The target is the PaaX-like central Cas2-like domain-containing protein from a Parcubacteria group bacterium, and the binder is a nanobody. The site poses a mixed chemical problem. One target helix presents acidic D21 among basic R20 and R24, with T25 and greasy I18, M22 and L26 close by. A second patch offers P43, F46, R45 and the acids E44 and D49. A good binder has to bury the greasy parts without leaving the charges unanswered. The structures and the outcomes below all come from computation on modelled interfaces; none has been measured at the bench.

Target sequence: MIVISYDIPVAFNKERNILRDMLRTLGLYMVHRSVWVGKVVLPERFVIDLNKLGVMDYVEILEVTKNGTLKTKN

Starting nanobody: QVQLQESGGGLVQPGGSLRLSCIASGRTFSLRGMGWFRQVPGKERTFVSGILLRSGITYYVNSVKGRFTISRDRAKNTVYLQMNSLKPEDTAVYYCAAREPGKNYSYWGQGTQVTVSS

Co-folded model of the target and the binder:
């Protein structure tokens, strides 16, 4: 299970909306404002696209393992 | 509302190919994205591939990258999944899904069985 959260400044509203669209395309759903969850293995293409958006520093990607351990992914 | 109809599933040998089709009907102009998910008995449905209908950007789960291709035919309101080099681990029920702007996937087909077996 993946948890994605972000705190993207207002100056990057367009990029935030693009990110939301990417997350929905992967089948993730928002459980909280700026917090998304889902059972998906993130495609490598997604990480590349997120980096191209220029908002990586504002985004956290956490993976819940079999034993419930959270791991940050960049 | 939107209705989705899948077709193209079947039994194939390892290394074989299948092409799944998903025809959307109803208020299809409102759709933002479409995708393919698959489910093995006893497990949750998982993402396979998705396409953003406006931009044409596609995503694939790593296990199918290079083997599967999602595409669309705007004139027919149809999304395809070309599945090449099929493996036994690709055996599952494949579901087509669609979503509106700002919403999660809320339209689902009935599923089509794909079985890869010698």
């Amino acid at each position: 299970m993946i948890v994605i959260s972000y705190d993207i400044p207002v100056a990057f509203n367009k990029e935030r909306n693009i990110l939301r669209d990417m997350l929905r395309t992967l089948g993730l759903y928002m459980v909280h404002r700026s917090v998304w969850v889902g059972k998906v293995v993130l495609p490598e293409r997604f990480v590349i696209d997120l980096n191209k958006l220029g908002v990586m520093d504002y985004v956290e990607i956490l993976e819940v393992t079999k034993n419930g351990t959270l791991k940050t992914k960049n | 509302q939107v209705q989705l109809q899948e077709s193209g599933g079947g039994l194939v040998q390892p290394g074989g190919s299948l092409r799944l089709s998903c025809i959307a009907s109803g208020r299809t102009f409102s759709l933002r994205g479409m995708g393919w998910f698959r489910q093995v008995p006893g497990k949750e449905r998982t993402f396979v591939s998705g396409i953003l209908l406006r931009s044409g950007i596609t995503y694939y789960v790593n296990s199918v990258k290079g083997r599967f291709t999602i595409s669309r035919d705007r004139a027919k309101n149809t999304v395809y999944l070309q599945m090449n080099s099929l493996k036994p681990e690709d055996t599952a029920v494949y579901y087509c899904a669609a979503r509106e702007p700002g919403k999660n996937y809320s339209y689902w087909g009935q599923g089509t069985q794909v079985t890869v077996s010698s």

Residues are numbered straight along each chain, not by an antibody scheme. The starting design is the first incumbent, and each variant is built on the incumbent of the moment.

Start with CDR3 of the binder, where G102 makes a backbone hydrogen bond to target R24. The edit is G102E, which gives this bare position an acidic side chain. I'm deciding whether to order the G102E variant. Does it bind the target better or worse than the incumbent?

Result: Better; predicted binding improves, and G102E is carried forward. E102 makes only slight contact with R24 in the model, and the backbone hydrogen bond is gone, so the contacts don't explain the gain. A negative charge near basic R24 may help.

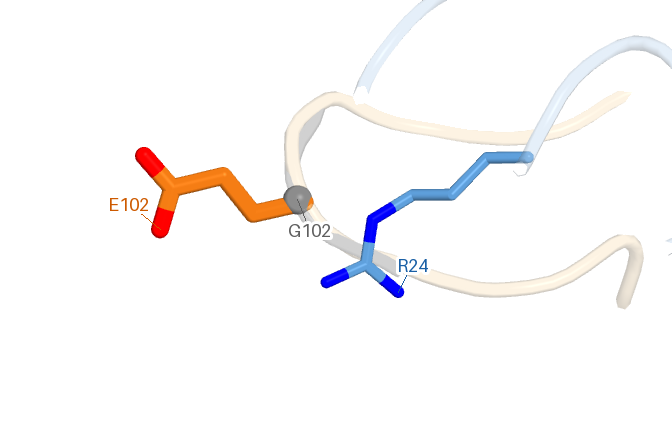
G102E beside target R24, with the old residue in gray, the new one in orange and the target in blue. The close-ups each come from a single predicted structure, whose polar contacts are dashed; the text counts only contacts that most of the models share.

Two more CDR3 edits come together: R99F and K103E. The binder's R99 forms a salt bridge with D21, hydrogen-bonds to D21's backbone and to T25, and packs against R24. K103 only grazes R24. What is the expected binding outcome of R99F with K103E?

Result: Probably improved binding, and both edits join the incumbent. F99 gives up the polar contacts but lies against R24 and T25. E103 makes a backbone hydrogen bond to R24, while E102 now forms salt bridges with R20 and R24. Removing two positive charges near those arginines plausibly helps, though the pair doesn't show which edit matters more.

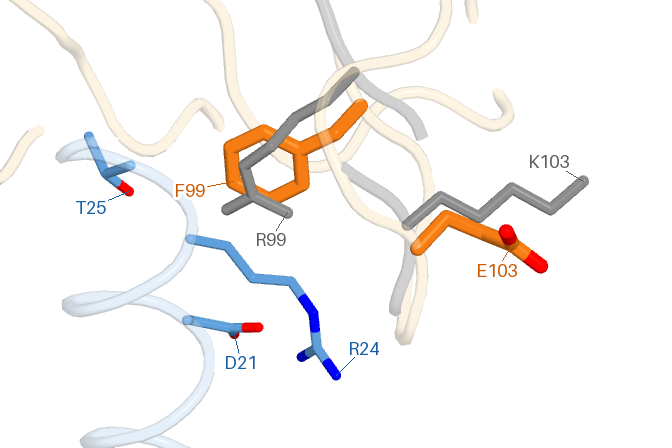
R99F and K103E near target D21, R24 and T25.

Now take F99D with N104Q. F99 covers R24 and T25, and its CDR3 neighbor N104 packs against Y29. After these edits, how well does this binder bind?

Result: Probably far less well than before; the incumbent stays. The model finds no placement it can trust, so there are no new contacts to read. One likely factor is the loss of F99's aromatic surface, but N104Q changes at the same time and could share the blame.

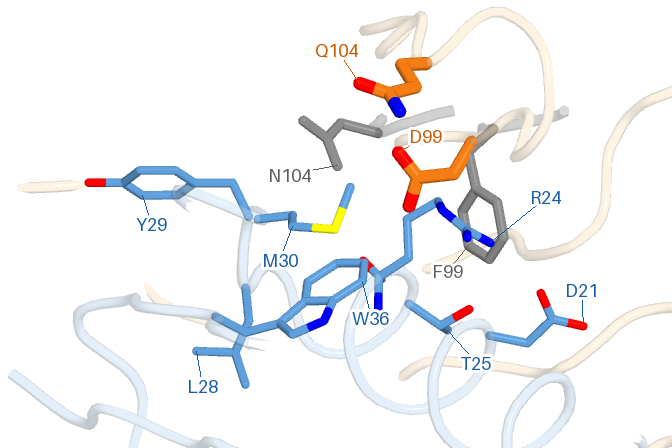
F99D and N104Q, drawn with target residues including R24, T25 and Y29.

Move to CDR2. The binder's Y59 reaches across M22, T25, L26, P43, R45, F46 and D49, and also hydrogen-bonds to D49. The edits are Y59L and E103G; E103 holds R24 through a backbone hydrogen bond. True or false: Y59L with E103G makes the binder a weaker binder of the target?

Result: True, it is predicted to become weaker, and the incumbent stays. L59 keeps M22, T25 and L26 but loses the whole P43 to D49 side. G103 keeps its backbone hydrogen bond, F47 gains T25, and N62 gains a hydrogen bond to E44's backbone. The likeliest cost is the smaller side chain at 59, which also has no polar group for D49.

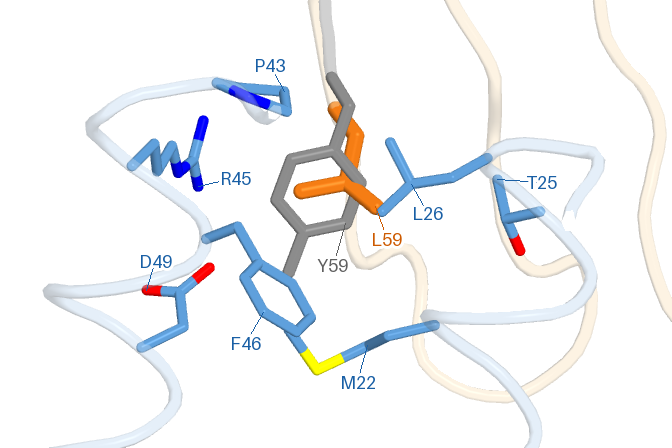
Y59L among target residues M22, T25, L26, P43, R45, F46 and D49.

The next variant pairs R32A in CDR1 with F99N in CDR3. R32 packs on D21 and forms a salt bridge with it; F99 covers R24 and T25. I'm deciding whether to order this variant. Does it bind better or worse than the incumbent?

Result: Worse; predicted binding drops by a wide margin, and the incumbent stays. Again no dependable pose emerges. Alanine can't offer D21 a positive charge, and asparagine has no aromatic ring, so either loss could contribute.

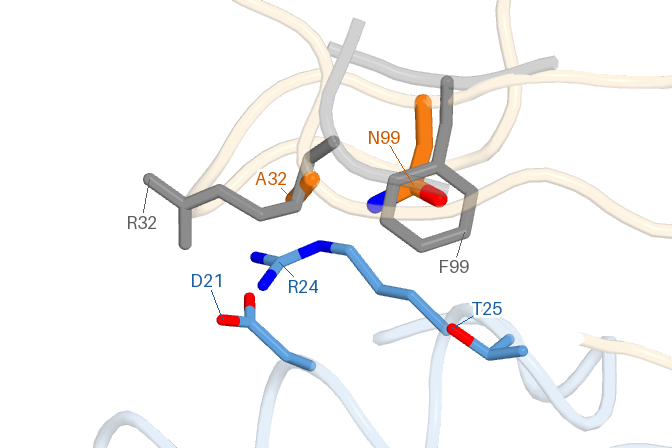
R32A and F99N near target D21, R24 and T25.

Keep the same arginine in view, but change it to methionine: R32M, together with G50S in CDR2. R32 still pairs with D21, and G50 makes only a light contact with T25. What is the expected binding outcome?

Result: Probably diminished binding; the incumbent stays. M32 still packs on D21 without the salt bridge. S50 packs on T25 and hydrogen-bonds to both its side chain and its backbone, yet these additions don't rescue the prediction. The missing positive charge opposite D21 is a reasonable suspect.

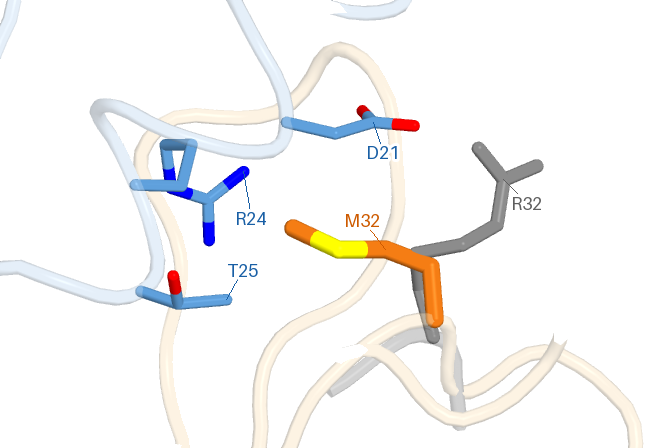
R32M near target D21, R24 and T25.

Next, L52F in CDR2 comes with N104E in CDR3. L52 packs against D21, and N104 against Y29. After these edits, how well does this binder bind?

Result: Probably much less well than before, so the incumbent stays. The modelled complex is too uncertain to supply contacts. Phenylalanine is bulkier than leucine and may not fit at 52, but the new charge at 104 is an equally open explanation.

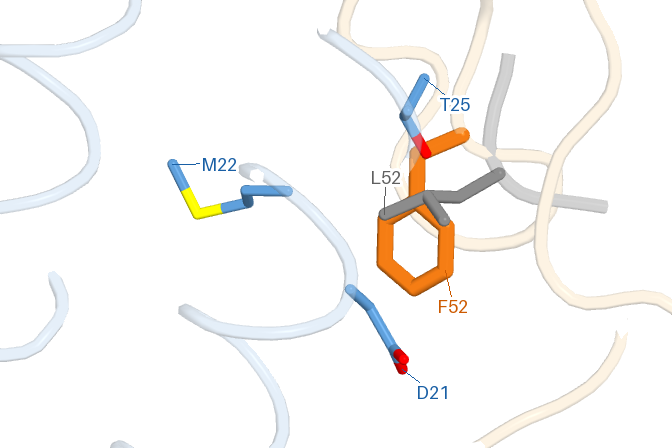
L52F near target D21, M22 and T25.

Here is a single edit: G50V. The binder's G50 sits in CDR2 with only a light contact to T25. True or false: G50V makes the binder a weaker binder of the target?

Result: True, it is predicted to become far weaker; the incumbent stays. The model no longer settles on a reliable complex. With no other edit involved, the change at 50 carries the result, and the likely reason is size: valine puts bulk where glycine has none.

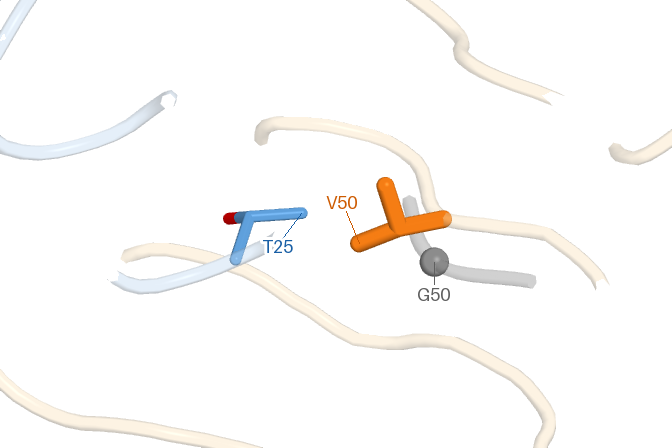
G50V beside target T25.

Two tyrosines change in the next variant: Y59R and Y105L. Y59 spans the patch from M22 to D49 and hydrogen-bonds to D49. Y105, in CDR3, packs on T25 and G27, and its side chain hydrogen-bonds to T25's backbone. I'm deciding whether to order this one. Does it bind better or worse than the incumbent?

Result: Worse; the predicted drop is large, and the incumbent stays. No credible pose survives. Both edits remove an aromatic ring that also carries a polar group, which probably hurts, but their separate shares are unknown.

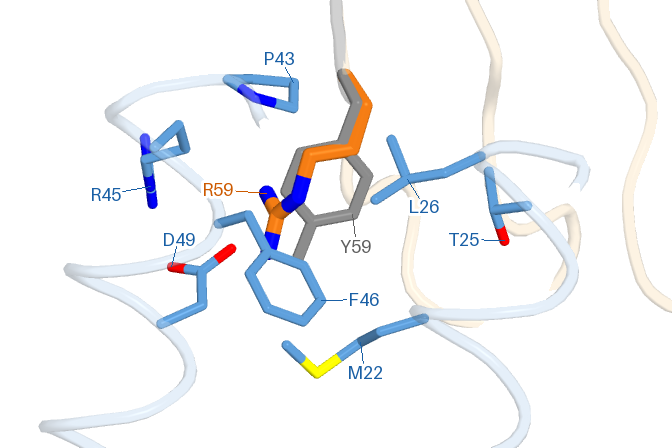
Y59R laid onto the earlier design's pose, with target M22, T25, L26, P43, R45, F46 and D49.

Now consider S55Y in CDR2 with N104S in CDR3. S55 has no lasting contact with the target, while N104 packs on Y29. What is the expected binding outcome?

Result: Probably improved binding, and both edits become part of the incumbent. Y55 packs on I18, a target residue the binder wasn't using. S104 makes only faint contact with R24, L28 and Y29. The new aromatic-to-greasy contact is the likelier source of the gain, though N104S isn't tested apart from it.

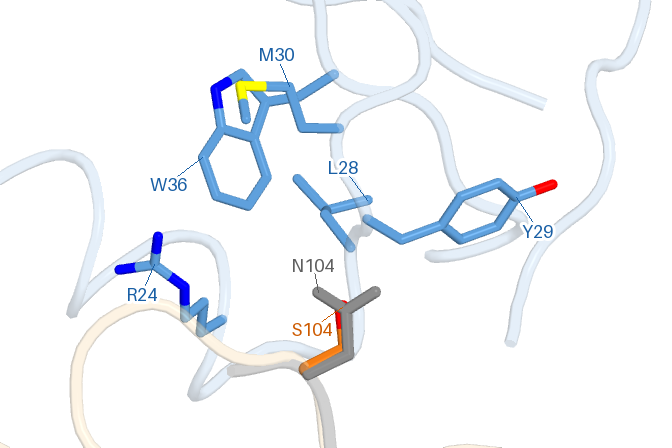
N104S near target residues including R24, L28 and Y29.

Back to CDR3 with F99R and E103K. This restores the starting residues at both positions. F99 packs on R24 and T25; E103 makes its backbone hydrogen bond to R24. After these edits, how well does this binder bind?

Result: Probably far less well than before; the incumbent stays. On paper R99 looks busy: it regains the D21 salt bridge, the hydrogen bonds to D21's backbone and T25, and packing on R24. L52 also gains M22 and T25. Against that, K103 hardly meets R24, E102 loses R20, and Y59 loses T25. The contacts don't account for so large a drop, but more polar contacts clearly need not mean a better prediction.

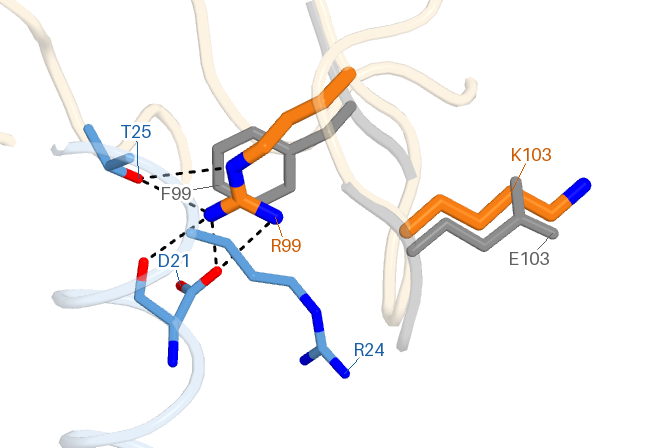
F99R and E103K near target D21, R24 and T25.

What if both CDR3 acids go? The edits are E102G and E103K. E102 forms salt bridges with R20 and R24, and E103 makes a backbone hydrogen bond to R24. True or false: this pair makes the binder a weaker binder of the target?

Result: False; its predicted binding barely shifts, and the incumbent stays. G102 and K103 each make only marginal contact with R24. Perhaps these salt bridges add little net strength here. E103K is tolerated in this pairing, which turns suspicion for the previous drop toward F99R without proving it.

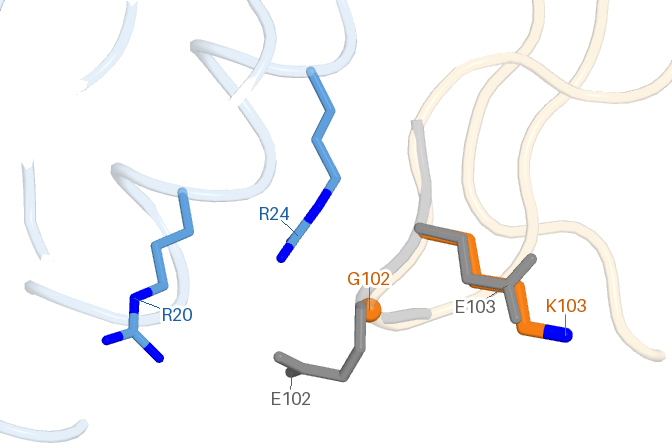
E102G and E103K near target R20 and R24.

Return to CDR1 for R32K alone. R32 packs on D21 and pairs with its negative charge. I'm deciding whether to order the R32K variant. Does it bind better or worse than the incumbent?

Result: Neither; it's predicted to be about the same, so the incumbent stays. K32 keeps both the packing and the salt bridge. The likely reason is that lysine preserves the positive charge.

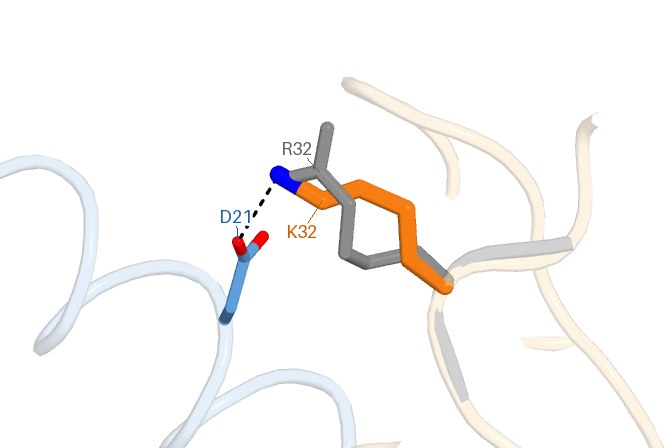
R32K beside target D21.

Try a positive charge in CDR2 instead: L52K. The binder's L52 packs on D21. What is the expected binding outcome of L52K?

Result: Probably strongly diminished binding; the incumbent stays. One might expect lysine to welcome acidic D21, yet the model can't place the complex with confidence. This edit stands alone, so position 52 itself is at fault in the prediction, probably because it favors a greasy side chain over a charged one.

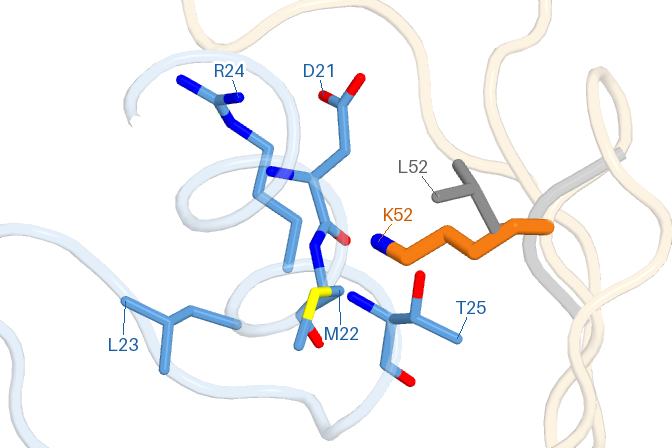
L52K laid onto the earlier design's pose, near target D21, M22, R24 and T25.

A gentler-looking pair is L52M with Y59W. L52 packs on D21; Y59 packs across M22 to D49 and hydrogen-bonds to D49. After these edits, how well does this binder bind?

Result: Probably much less well than before, and the incumbent stays. M52 touches D21, M22 and T25, more than leucine does. W59 keeps most of its neighbors and the hydrogen bond, losing only its packing on D49. These contacts don't explain the size of the drop, and the pair can't be separated.

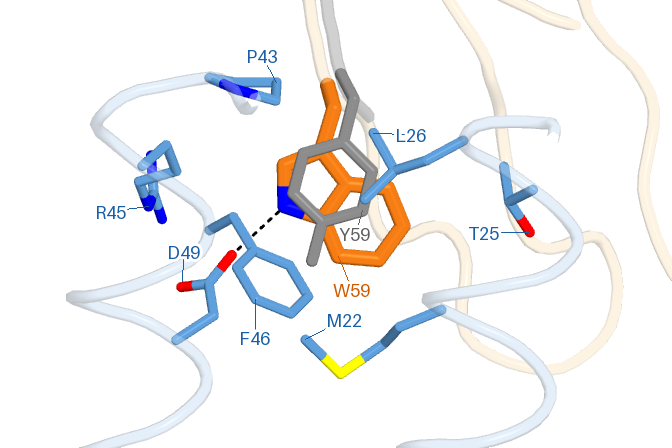
Y59W among target M22, T25, L26, P43, R45, F46 and D49.

Next come R32Y and Y59Q. R32 holds D21 by charge and packing, while Y59 covers the broad patch and hydrogen-bonds to D49. True or false: this variant is a weaker binder of the target?

Result: True, it is predicted to become far weaker; the incumbent stays. The model offers no pose worth interpreting. Tyrosine lacks arginine's positive charge and glutamine lacks tyrosine's ring, so both changes are plausible contributors.

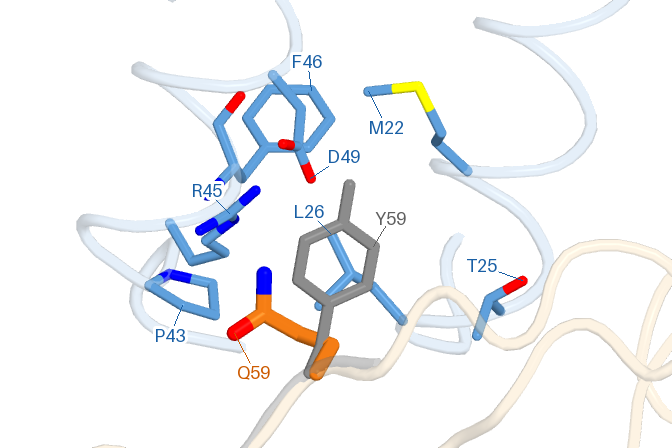
Y59Q laid onto the earlier design's pose, with target M22, T25, L26, P43, R45, F46 and D49.

Now R32S, with nothing else changed. R32 still supplies the salt bridge and packing at D21. I'm deciding whether to order the R32S variant. Does it bind better or worse than the incumbent?

Result: Worse; predicted binding drops, and the incumbent stays. S32 hardly meets D21 or T25. F37 gains L26 and G27, and L52 gains M22, but Y59 loses T25, K65 loses its salt bridge with E44, and E102 loses the one with R24. A small neutral side chain probably can't replace the charge facing D21.

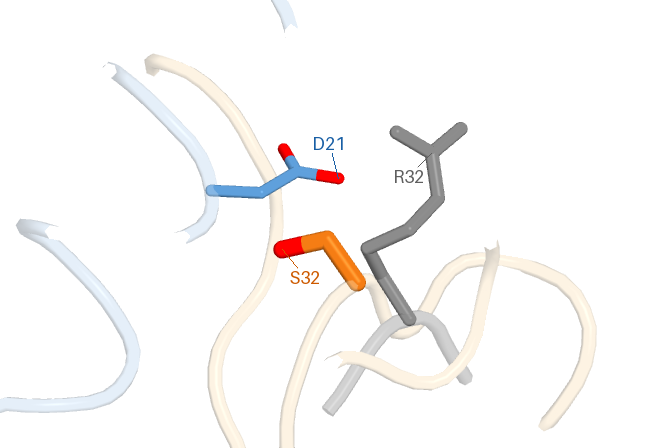
R32S beside target D21.

Finally, E102Q and S104A. E102 forms salt bridges with R20 and R24; S104 makes faint contact with R24, L28 and Y29. What is the expected binding outcome?

Result: Probably unchanged binding, so the incumbent stays. Q102 only brushes R24, and A104 has no lasting contact. Neither the charge at 102 nor the hydroxyl at 104 appears essential in this setting.

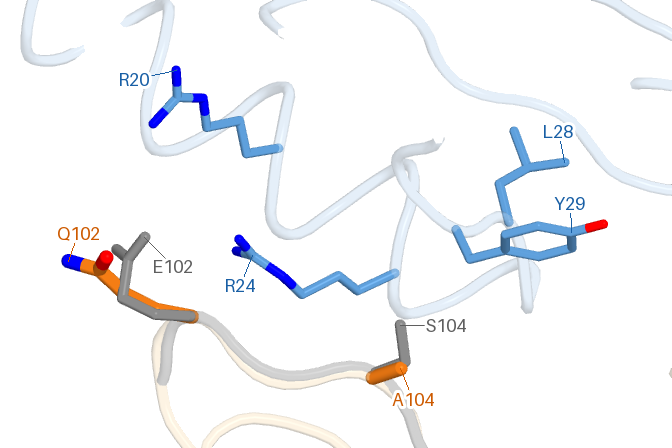
E102Q and S104A near target R20, R24, L28 and Y29.

The overall best is therefore the incumbent set by S55Y with N104S, which also carries G102E, R99F and K103E. It is predicted to be far better than the starting design.

Final nanobody: QVQLQESGGGLVQPGGSLRLSCIASGRTFSLRGMGWFRQVPGKERTFVSGILLRYGITYYVNSVKGRFTISRDRAKNTVYLQMNSLKPEDTAVYYCAAFEPEESYSYWGQGTQVTVSS

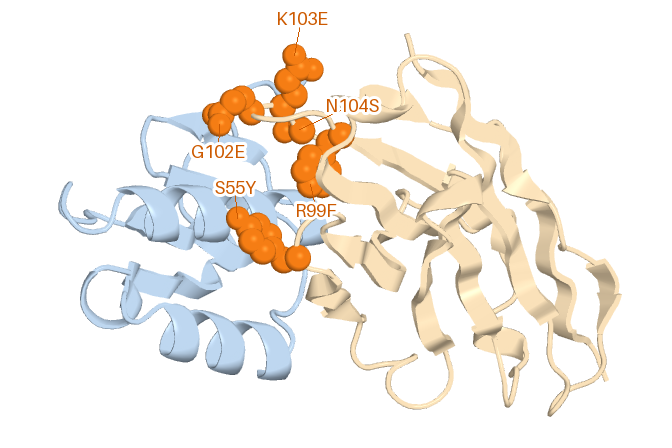
The whole final complex, with the target in pale blue, the binder in pale orange and the side chains that differ from the start as orange spheres.

What does this target want from a binder? The predictions favor a positive charge at binder position 32, facing D21: lysine matches arginine, serine alone is worse, and the variants with methionine, alanine or tyrosine also fall, though each has a partner edit. At 59 they favor tyrosine, which joins the helix to the P43, R45, F46 and D49 patch. Every variant that replaces it does worse, even with tryptophan, but always alongside another edit.

Leucine is the safe choice at 52, where lysine alone is badly tolerated and phenylalanine and methionine fail in company. Position 50 favors glycine; valine alone is costly. At 99, phenylalanine against R24 and T25 is preferred to arginine, aspartate or asparagine, again with paired edits blurring the exact share. Tyrosine at 55 probably earns its place by reaching I18, and Y105 is best kept, although its only test is shared with Y59R.

Positions 102 and 103 are more forgiving. Acids there accompany the early gains, but later replacements cost little, so they look helpful rather than required. Position 104 accepts serine or alanine. Above all, avoid bulk at 50, charge at 52 and the loss of positive charge at 32, and don't judge a variant by its list of contacts alone.